User: The target is a DUF2007 domain-containing protein from Bacteroidota.

Target sequence: MKNSDEITLLYTCSEIDAQVIKDMLEENQIGAMVINSMNSGLVAGFSGGLQGIESKVFVAEKDIDKAKEILEEFKNSLSTES

Starting antibody Fv, with heavy (H:) and light (L:) chains each numbered sequentially: VH: DVQLQESGPSLVKPSQTLSLTCSVTGDSISLDLLSWIRKFPGNRLEYMGFVTNSNLVYYNPSLKSRISITRDTSKNQYYLDLNSVTTEDTATYYCANNEFDYWGQGTLVTVSA VL: DIVLTQSPATLSVTPGNSVSLSCRASQSVGSNLHWYQQKSHESPRLLIKYASQLESGIPSRFSGSGSGTDFTLSINSVETEDFGMYFCQQAEDLPLTFGGGTKLEIK

The two are predicted to dock like this:
């Protein structure tokens, strides 16, 4: 791993969508992390929360451009109902 | 259960690099995320940063230009490097798992001329 | 950074009495507020997660309440093993931050 492994925000969405995006990123060998903002249900620290009002998907700075391409694929798949 | 243990020198001179290792053992030795936290004299705790099992890192902006957190998956070890230390970096250093329910015992590092 | 202010800084209590410790956040953290105990020469020990959820293995005399910016840790009938430092910690935003601590000591 080189410089620019620091996390940067890719997208903010629901927990369900965040997990789909994370899976898509990992299928393309891009590491991803989801952080949830929640009123309850999270463990201390960062552990994957159960429920959240919003979820933030982070990737390494070095991967942001490729991750944005994958994010557009996800957004296109949302052409069906919300 | 998971066990974490910090190791490294207890004395470092100003301007040098402080280097610590966190060794992880136990039944669930693969961590999703490993954090470093330090406690200053006077009981102030500071979150330093993390590295994930996908090699993503986060560094507290207060340390951003001086800190590096890395890992060696073959050894189940995690490393903290803090460059250009001063006496203000004297603290007890802890590693902790994602949920902060497992902590190492801590290692006191004194920075002194 | 989200600042957590704990009060009082020191609380002297006779064993058997009950106490409450305060943690106030500089902005809302929802329920993402956690409590730790740290005794001399030990690592922090998670007591309460998400403001009010008792961690497994922690005695029921500990309880937590609050949301948003004002939080309380309560200890009913303090025992001698409860003396030490208590810290709150928020997980709403990065960097994670800790309160300055409350020292619980024997009166």
């Amino acid at each position: 791993m080189k410089n620019s492994d620091e996390i940067t925000l890719l997208y903010t969405c629901s927990e369900i969508d965040a997990q789909v995006i994370k899976d898509m990123l990992e299928e393309n060998q891009i590491g991803a992390m989801v952080i949830n903002s929640m009123n309850s249900g999270l463990v201390a620290g960062f552990s994957g929360g159960l429920q959240g009002i919003e979820s933030k998907v982070f990737v390494a700075e070095k991967d942001i451009d490729k991750a944005k391409e994958i994010l557009e694929e996800f957004k296109n798949s949302l052409s069906t109902e919300s | 259960d998971v066990q974490l243990q910090e190791s490294g020198p207890s004395l470092v001179k100003p301007s040098q690099t402080l280097s610590l290792t966190c060794s992880v053992t136990g039944d669930s030795i693969s961590l999703d995320l490993l954090s470093w936290i330090r406690k200053f004299p006077g009981n102030r705790l500071e979150y330093m940063g993390f590295v994930t099992n996908s090699n993503l890192v986060y560094y507290n902006p207060s340390l951003k230009s001086r800190i590096s957190i890395t890992r060696d998956t073959s050894k189940n070890q995690y490393y903290l490097d803090l460059n250009s230390v001063t006496t203000e970096d004297t603290a007890t250093y802890y590693c902790a798992n994602n949920e902060f329910d497992y902590w190492g015992q801590g290692t006191l590092v004194t920075v002194s001329a | 950074d989200i600042v957590l202010t704990q009060s009082p800084a020191t609380l002297s209590v006779t064993p058997g009495n009950s106490v409450s410790l305060s943690c106030r956040a500089s902005q809302s953290v929802g329920s993402n507020l956690h409590w730790y105990q740290q005794k001399s020469h030990e690592s922090p020990r998670l007591l309460i997660k998400y403001a009010s959820q008792l961690e497994s293995g922690i005695p029921s005399r500990f309880s937590g309440s609050g949301s948003g910016t004002d939080f309380t840790l309560s200890i009913n009938s303090v025992e001698t093993e409860d003396f030490g430092m208590y810290f709150c910690q928020q997980a709403e935003d990065l960097p994670l931050t800790f309160g300055g601590g409350t020292k619980l000591e024997i009166k």

All structures and binding outcomes here are computed predictions, not measurements.

The first round makes H:S54Q and H:N98F. H:S54 grazes target G31, and H:N98 shares a backbone hydrogen bond with target F46. What happens?

Advisor: Computed binding stays about level, so the starting design remains the parent, the design to beat. H:Q54 lies against target G31 and hydrogen-bonds to E26 and the A32 backbone. H:F98 rests on target I35, without the F46 bond. The pose shifts and L:D93 gains a salt bridge to target K56, but L:E92 nears the like-charged target E54. Gains and losses may cancel.

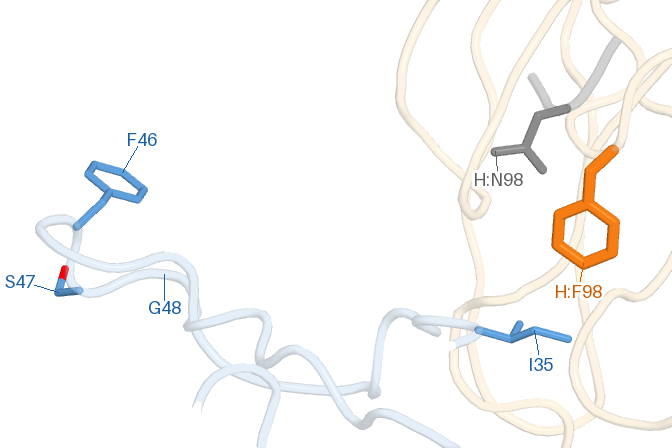
H:N98F near target I35 and F46, with the old side chain gray, the new one orange and target residues blue. Here and below, any dashes link polar atoms that lie close in one sampled model; the text goes by what most predictions agree on, which may be fewer bonds.

User: What about H:L56I with L:Y50F? H:L56, in CDR-H2, sits against target I7, G31, A32 and V59, while L:Y50 just brushes S40.

Advisor: The pair comes out far behind in the prediction, with no reliable pose. Isoleucine branches closer to the backbone than leucine and may fit this patch poorly, though the lost tyrosine hydroxyl could also matter.

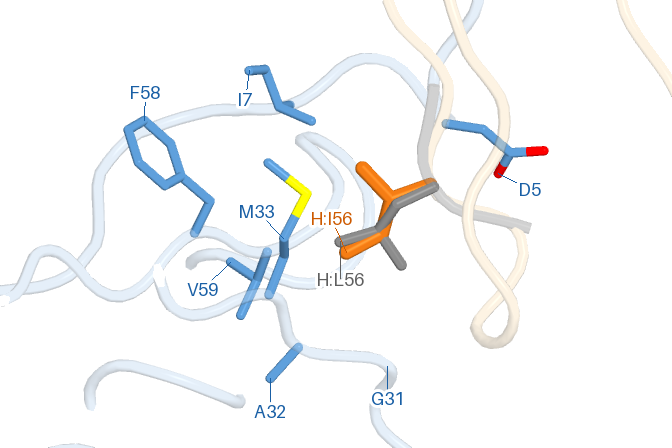
H:L56I beside target I7, G31, A32 and V59.

User: Next are H:L56G, H:V57A and H:Y58F. Alongside that leucine, H:V57 touches target D5 and E6 and forms backbone hydrogen bonds with D5 and I7. H:Y58 leans on target I7.

Advisor: This variant is much less likely to bind, by the model, and its placement is uncertain. Glycine and alanine remove nonpolar surface, and glycine may loosen the backbone that pairs with the target.

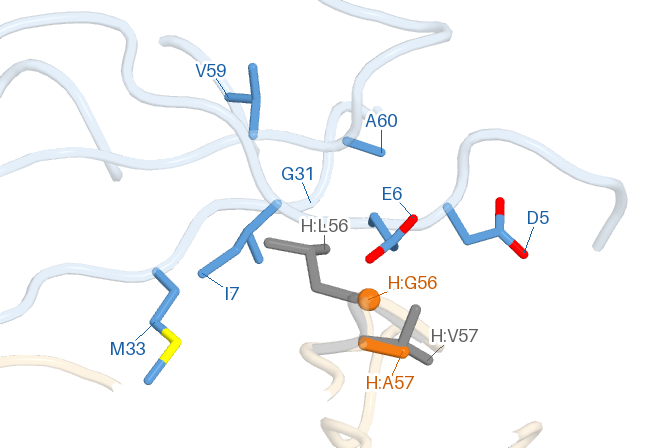
H:L56G and H:V57A laid onto the earlier pose, near target D5, E6 and I7.

User: H:F100 rests on target G45, which L:L96 barely reaches. How do H:F100W and L:L96I fare?

Advisor: They rank far worse, and no dependable pose emerges. Such sparse contacts do not explain the drop. The new shapes might disturb packing between the antibody's two chains.

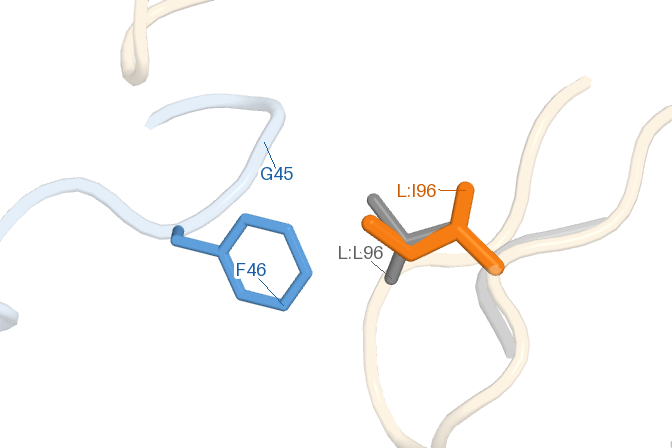
L:L96I laid onto the earlier pose, near target G45 and F46.

User: Suppose the same phenylalanine changes through H:F100E, along with L:K49S, at a framework position with no stable target contact.

Advisor: That is predicted to be harmless, though no improvement, so the parent stays. The pose shifts, and neither new residue keeps hold of the target. The ring's contact with G45 seems dispensable.

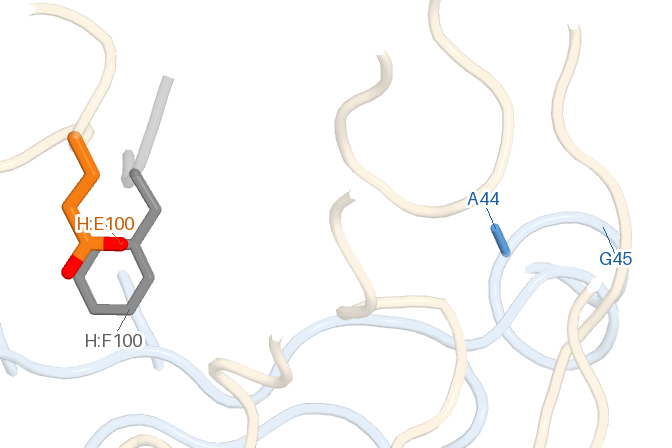
H:F100E near target A44 and G45.

User: Now H:S54Q is paired with H:T52N. The serine skims target G31, and the threonine skims M33.

Advisor: This pair comes out ahead in the prediction and becomes the parent. H:Q54 again meets target G31 and hydrogen-bonds to E26 and the A32 backbone, while H:N52 only grazes M33. As the pose shifts, H:L56 trades target G31 and V59 for A60. Glutamine's longer reach and polar tip plausibly help, but neither replacement is tested alone.

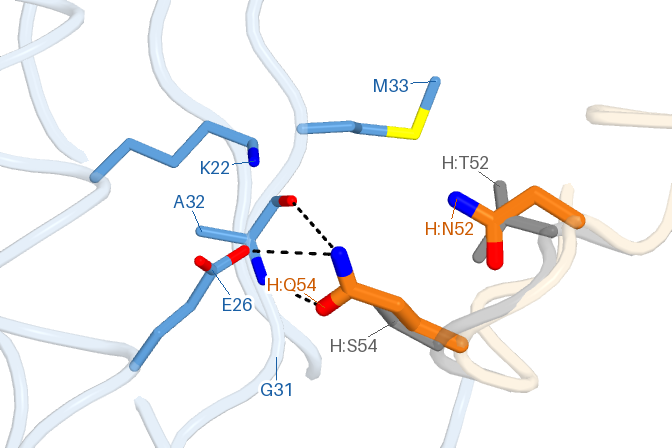
H:S54Q and H:T52N near target E26, G31, A32 and M33.

User: H:L56 now contacts target I7, A32, M33 and A60, and L:G30 has no lasting contact. What do H:L56E and L:G30N do?

Advisor: Computed binding goes down sharply, leaving no trustworthy pose. A likely cause is the carboxylate, which would be costly to bury against a nonpolar patch near the target's acidic D5.

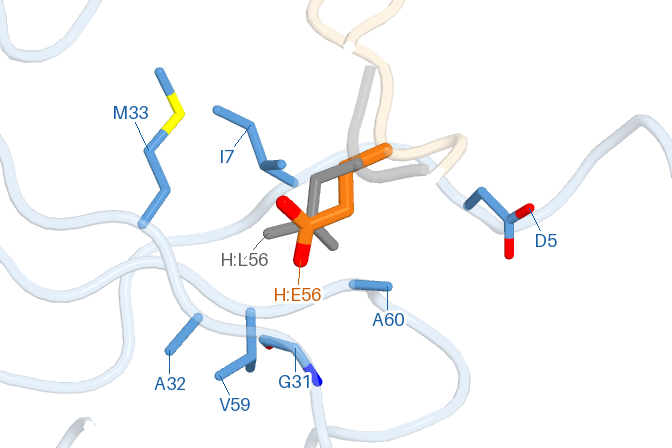
H:L56E near target D5, I7, A32, M33 and A60.

User: The next round combines H:L33D, H:F50R and H:N52Y. H:L33 lies on target L42, H:F50 lies on M33, and H:N52 brushes M33.

Advisor: The combination is predicted to be very harmful. The antibody takes a different pose, where H:D33 forms a salt bridge with target K22, H:Y52 meets M33 and H:R50 finds no regular partner. One salt bridge apparently cannot repay swapping two hydrophobic side chains for charges.

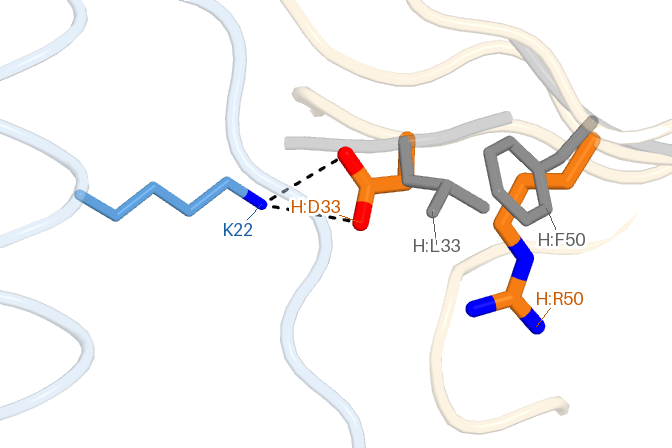
H:F50R and H:L33D near target K22, with the old binder laid onto the new pose.

User: And H:L33P, H:F100W and L:Y50L? H:L33 touches target L42, H:F100 now has no consistent contact, and L:Y50 grazes target M38.

Advisor: The ranking hardly moves, and the parent is kept. In a shifted pose, H:P33 touches target L42 and V43, H:N52 settles onto M33, and L:L50 still grazes M38. H:W100 makes no steady contact. Its tolerance here suggests that the earlier drop with tryptophan involves L:L96I or that round's different parent.

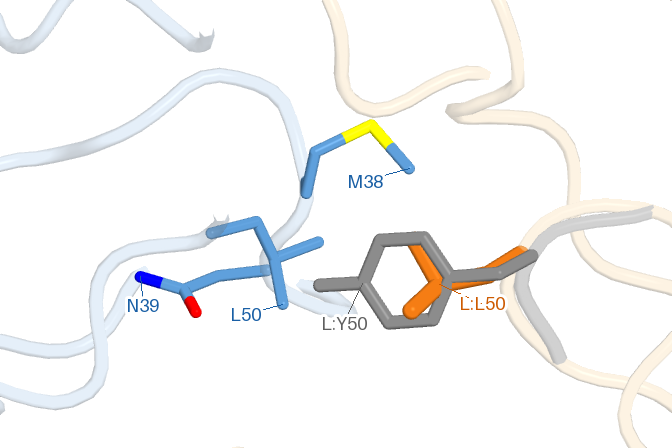
L:Y50L near target M38 and N39, with the old binder laid onto the new pose.

User: Consider H:L56Y with H:E99T. The leucine covers target I7, A32, M33 and A60, and the glutamate barely meets A44.

Advisor: This design ranks worse. H:Y56 contacts target D5, I7, G31 and M33 and hydrogen-bonds to the G31 and A32 backbones, while H:T99 touches V43. The pose shifts and adds contacts elsewhere, but H:Q54 loses its hold on target E26, G31 and A32. The large ring may displace the glutamine from partners that suit it.

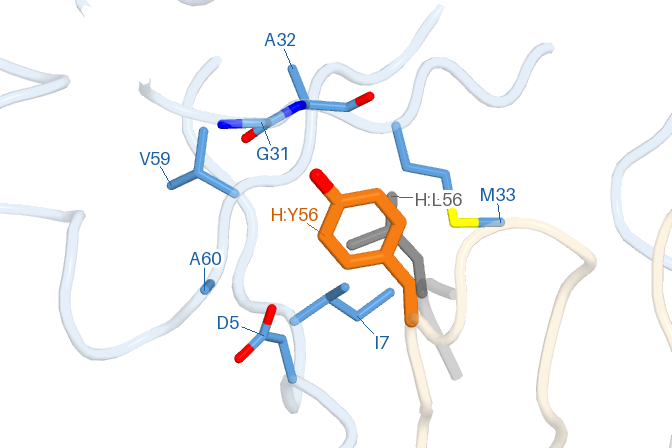
H:L56Y among target D5, I7, G31, A32 and M33.

User: What follows from H:S30L, H:Y58F and H:N98F? H:S30 has no stable contact, H:Y58 lies on target I7, and H:N98 now touches target L42 and hydrogen-bonds to its backbone.

Advisor: Computed binding goes up, and all three enter the parent. H:F58 keeps target I7, H:F98 brushes I35, and H:L30 still has no partner. The pose shifts, letting L:S31 and L:N32 hydrogen-bond to the target's M38 backbone, with L:N32 also against S37. That closer light-chain fit may explain the gain, which cannot be assigned to one replacement.

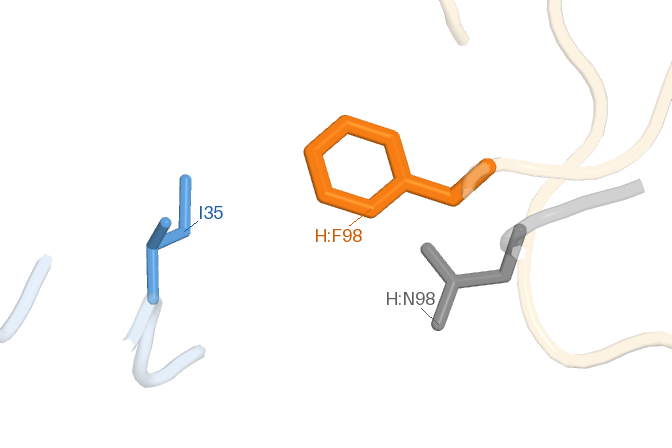
H:N98F near target I35, with the old binder laid onto the new pose.

User: Next come H:N55Y and H:L56I. H:N55 grazes target D5, and H:L56 sits on I7, A32 and A60.

Advisor: By the model, binding becomes far less likely. H:Y55 still only grazes target D5, and H:I56 keeps I7 and A32 but exchanges A60 for V59. That small difference hardly explains the loss. Still, both variants with this isoleucine fall steeply, which points toward its shape.

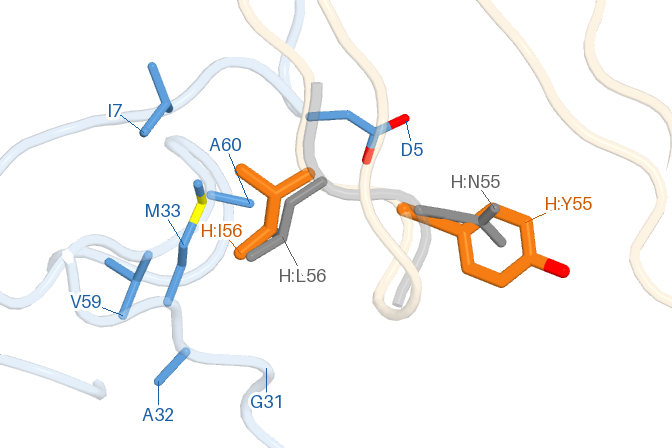
H:L56I and H:N55Y near target D5, I7, A32, V59 and A60.

User: How about L:S31L and L:E92L? L:S31 touches target M38 and shares a backbone hydrogen bond with it, and L:E92 is close to target E54.

Advisor: Together they are predicted to be helpful and are carried forward. L:L31 lacks that hydrogen bond but spreads across target M38, N39 and S40, while L:L92 lightly touches S37 and K56. H:F50 also gains target I7, and H:F98 settles onto I35. Broader packing and relief of the repulsion between glutamates could both contribute.

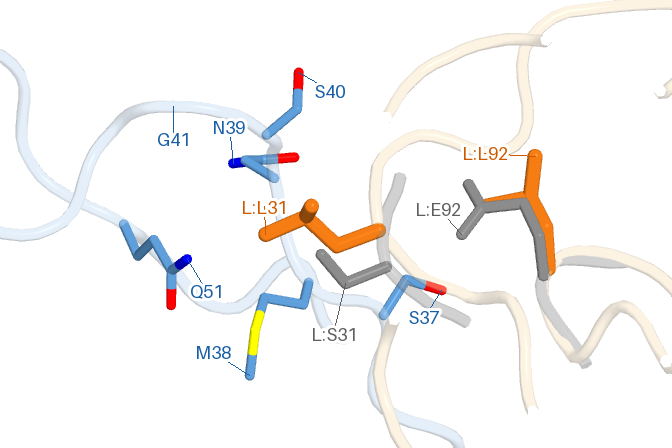
L:S31L and L:E92L near target S37, M38, N39 and S40.

User: With H:L56 on target I7, A32, M33 and A60, and L:Y50 now against M38, what do H:L56V and L:Y50V give?

Advisor: They come out well behind in the prediction, a large drop with no credible pose. Valine is shorter than either original residue and branches early, so it may leave gaps at both sites.

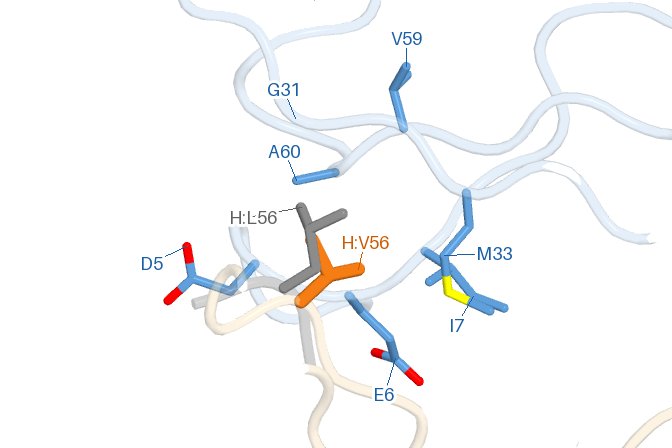
H:L56V near target I7, M33, V59 and A60.

User: Then take H:F58G and L:L92I. H:F58 rests on target I7, and L:L92 skims S37 and K56.

Advisor: Computed binding falls steeply. L:I92 makes a backbone hydrogen bond to target K56, but H:G58 scarcely reaches E6 and I7. Contacts also disappear between H:L56 and target M33, H:Y59 and target E6, and H:F98 and target I35. Removing the ring probably unsettles the surrounding interface.

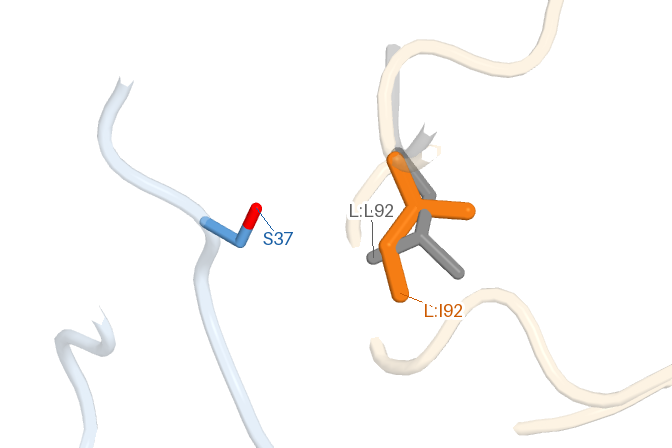
L:L92I near target S37.

User: What about H:Q54Y and L:L31I? H:Q54 touches target G31 and hydrogen-bonds to E26 and the A32 backbone. L:L31 spans target M38, N39 and S40.

Advisor: The pair ranks worse than the parent. H:Y54 lies against target E26 and G31 and keeps the E26 hydrogen bond, but loses the one to A32. L:I31 retains only target M38. Tyrosine cannot copy both of glutamine's bonds here, and isoleucine covers less, so either may be responsible.

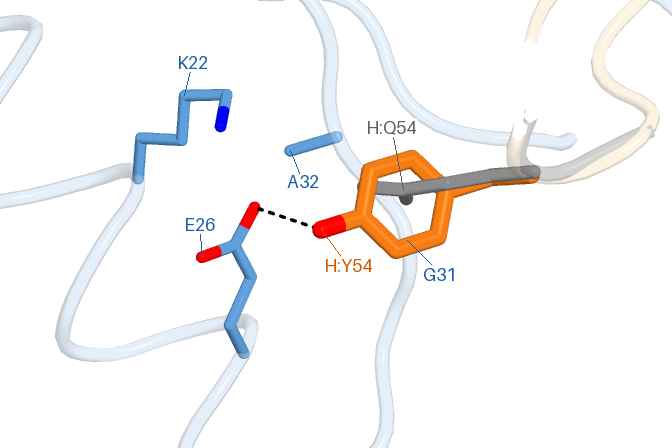
H:Q54Y near target E26, G31 and A32.

User: Which design is best overall, and what does this target want?

Advisor: The best carries H:S30L, H:T52N, H:S54Q, H:Y58F, H:N98F, L:S31L and L:E92L. It ranks far better than the start, with a confidently predicted interface.

Its sequence is: VH: DVQLQESGPSLVKPSQTLSLTCSVTGDSILLDLLSWIRKFPGNRLEYMGFVNNQNLVFYNPSLKSRISITRDTSKNQYYLDLNSVTTEDTATYYCANFEFDYWGQGTLVTVSA VL: DIVLTQSPATLSVTPGNSVSLSCRASQSVGLNLHWYQQKSHESPRLLIKYASQLESGIPSRFSGSGSGTDFTLSINSVETEDFGMYFCQQALDLPLTFGGGTKLEIK

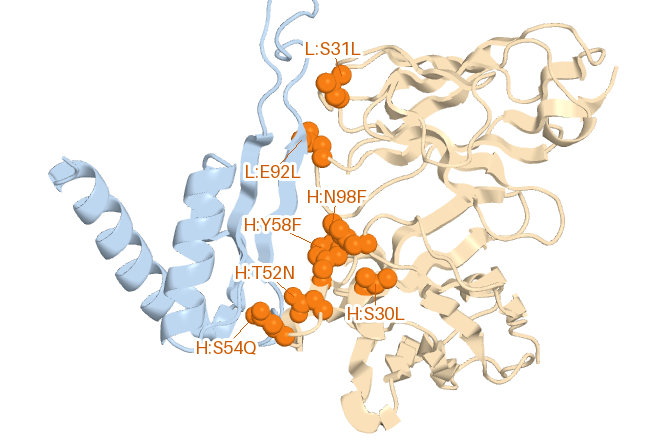
The whole final complex, with the target pale blue, the binder pale orange and side chains that differ from the start as orange spheres.

The predictions favor a CDR-H2 that covers the target's nonpolar I7, A32, M33 and A60, using leucine at H:56 and aromatic rings at H:50 and H:58. H:V57 pairs its backbone with target D5 and I7, and H:Y59 rests on E6. At the edge, glutamine at H:54 hydrogen-bonds to both target E26 and the A32 backbone, while H:F98 in CDR-H3 adds nonpolar contact with I35.

On the light chain, they favor leucine at L:31 across target M38 to S40, with L:N32 bonding to the M38 backbone and L:Y50 lying against that residue. An uncharged leucine at L:92 avoids repelling target E54, and the acidic L:D93 pairs with target K56.

The predictions argue against putting charges on the nonpolar patch, removing the H:58 ring or replacing H:L56. Every variant with a smaller, larger, charged or differently branched residue at H:56 ranks worse. Because replacements always come in groups, these preferences for single positions remain inferences.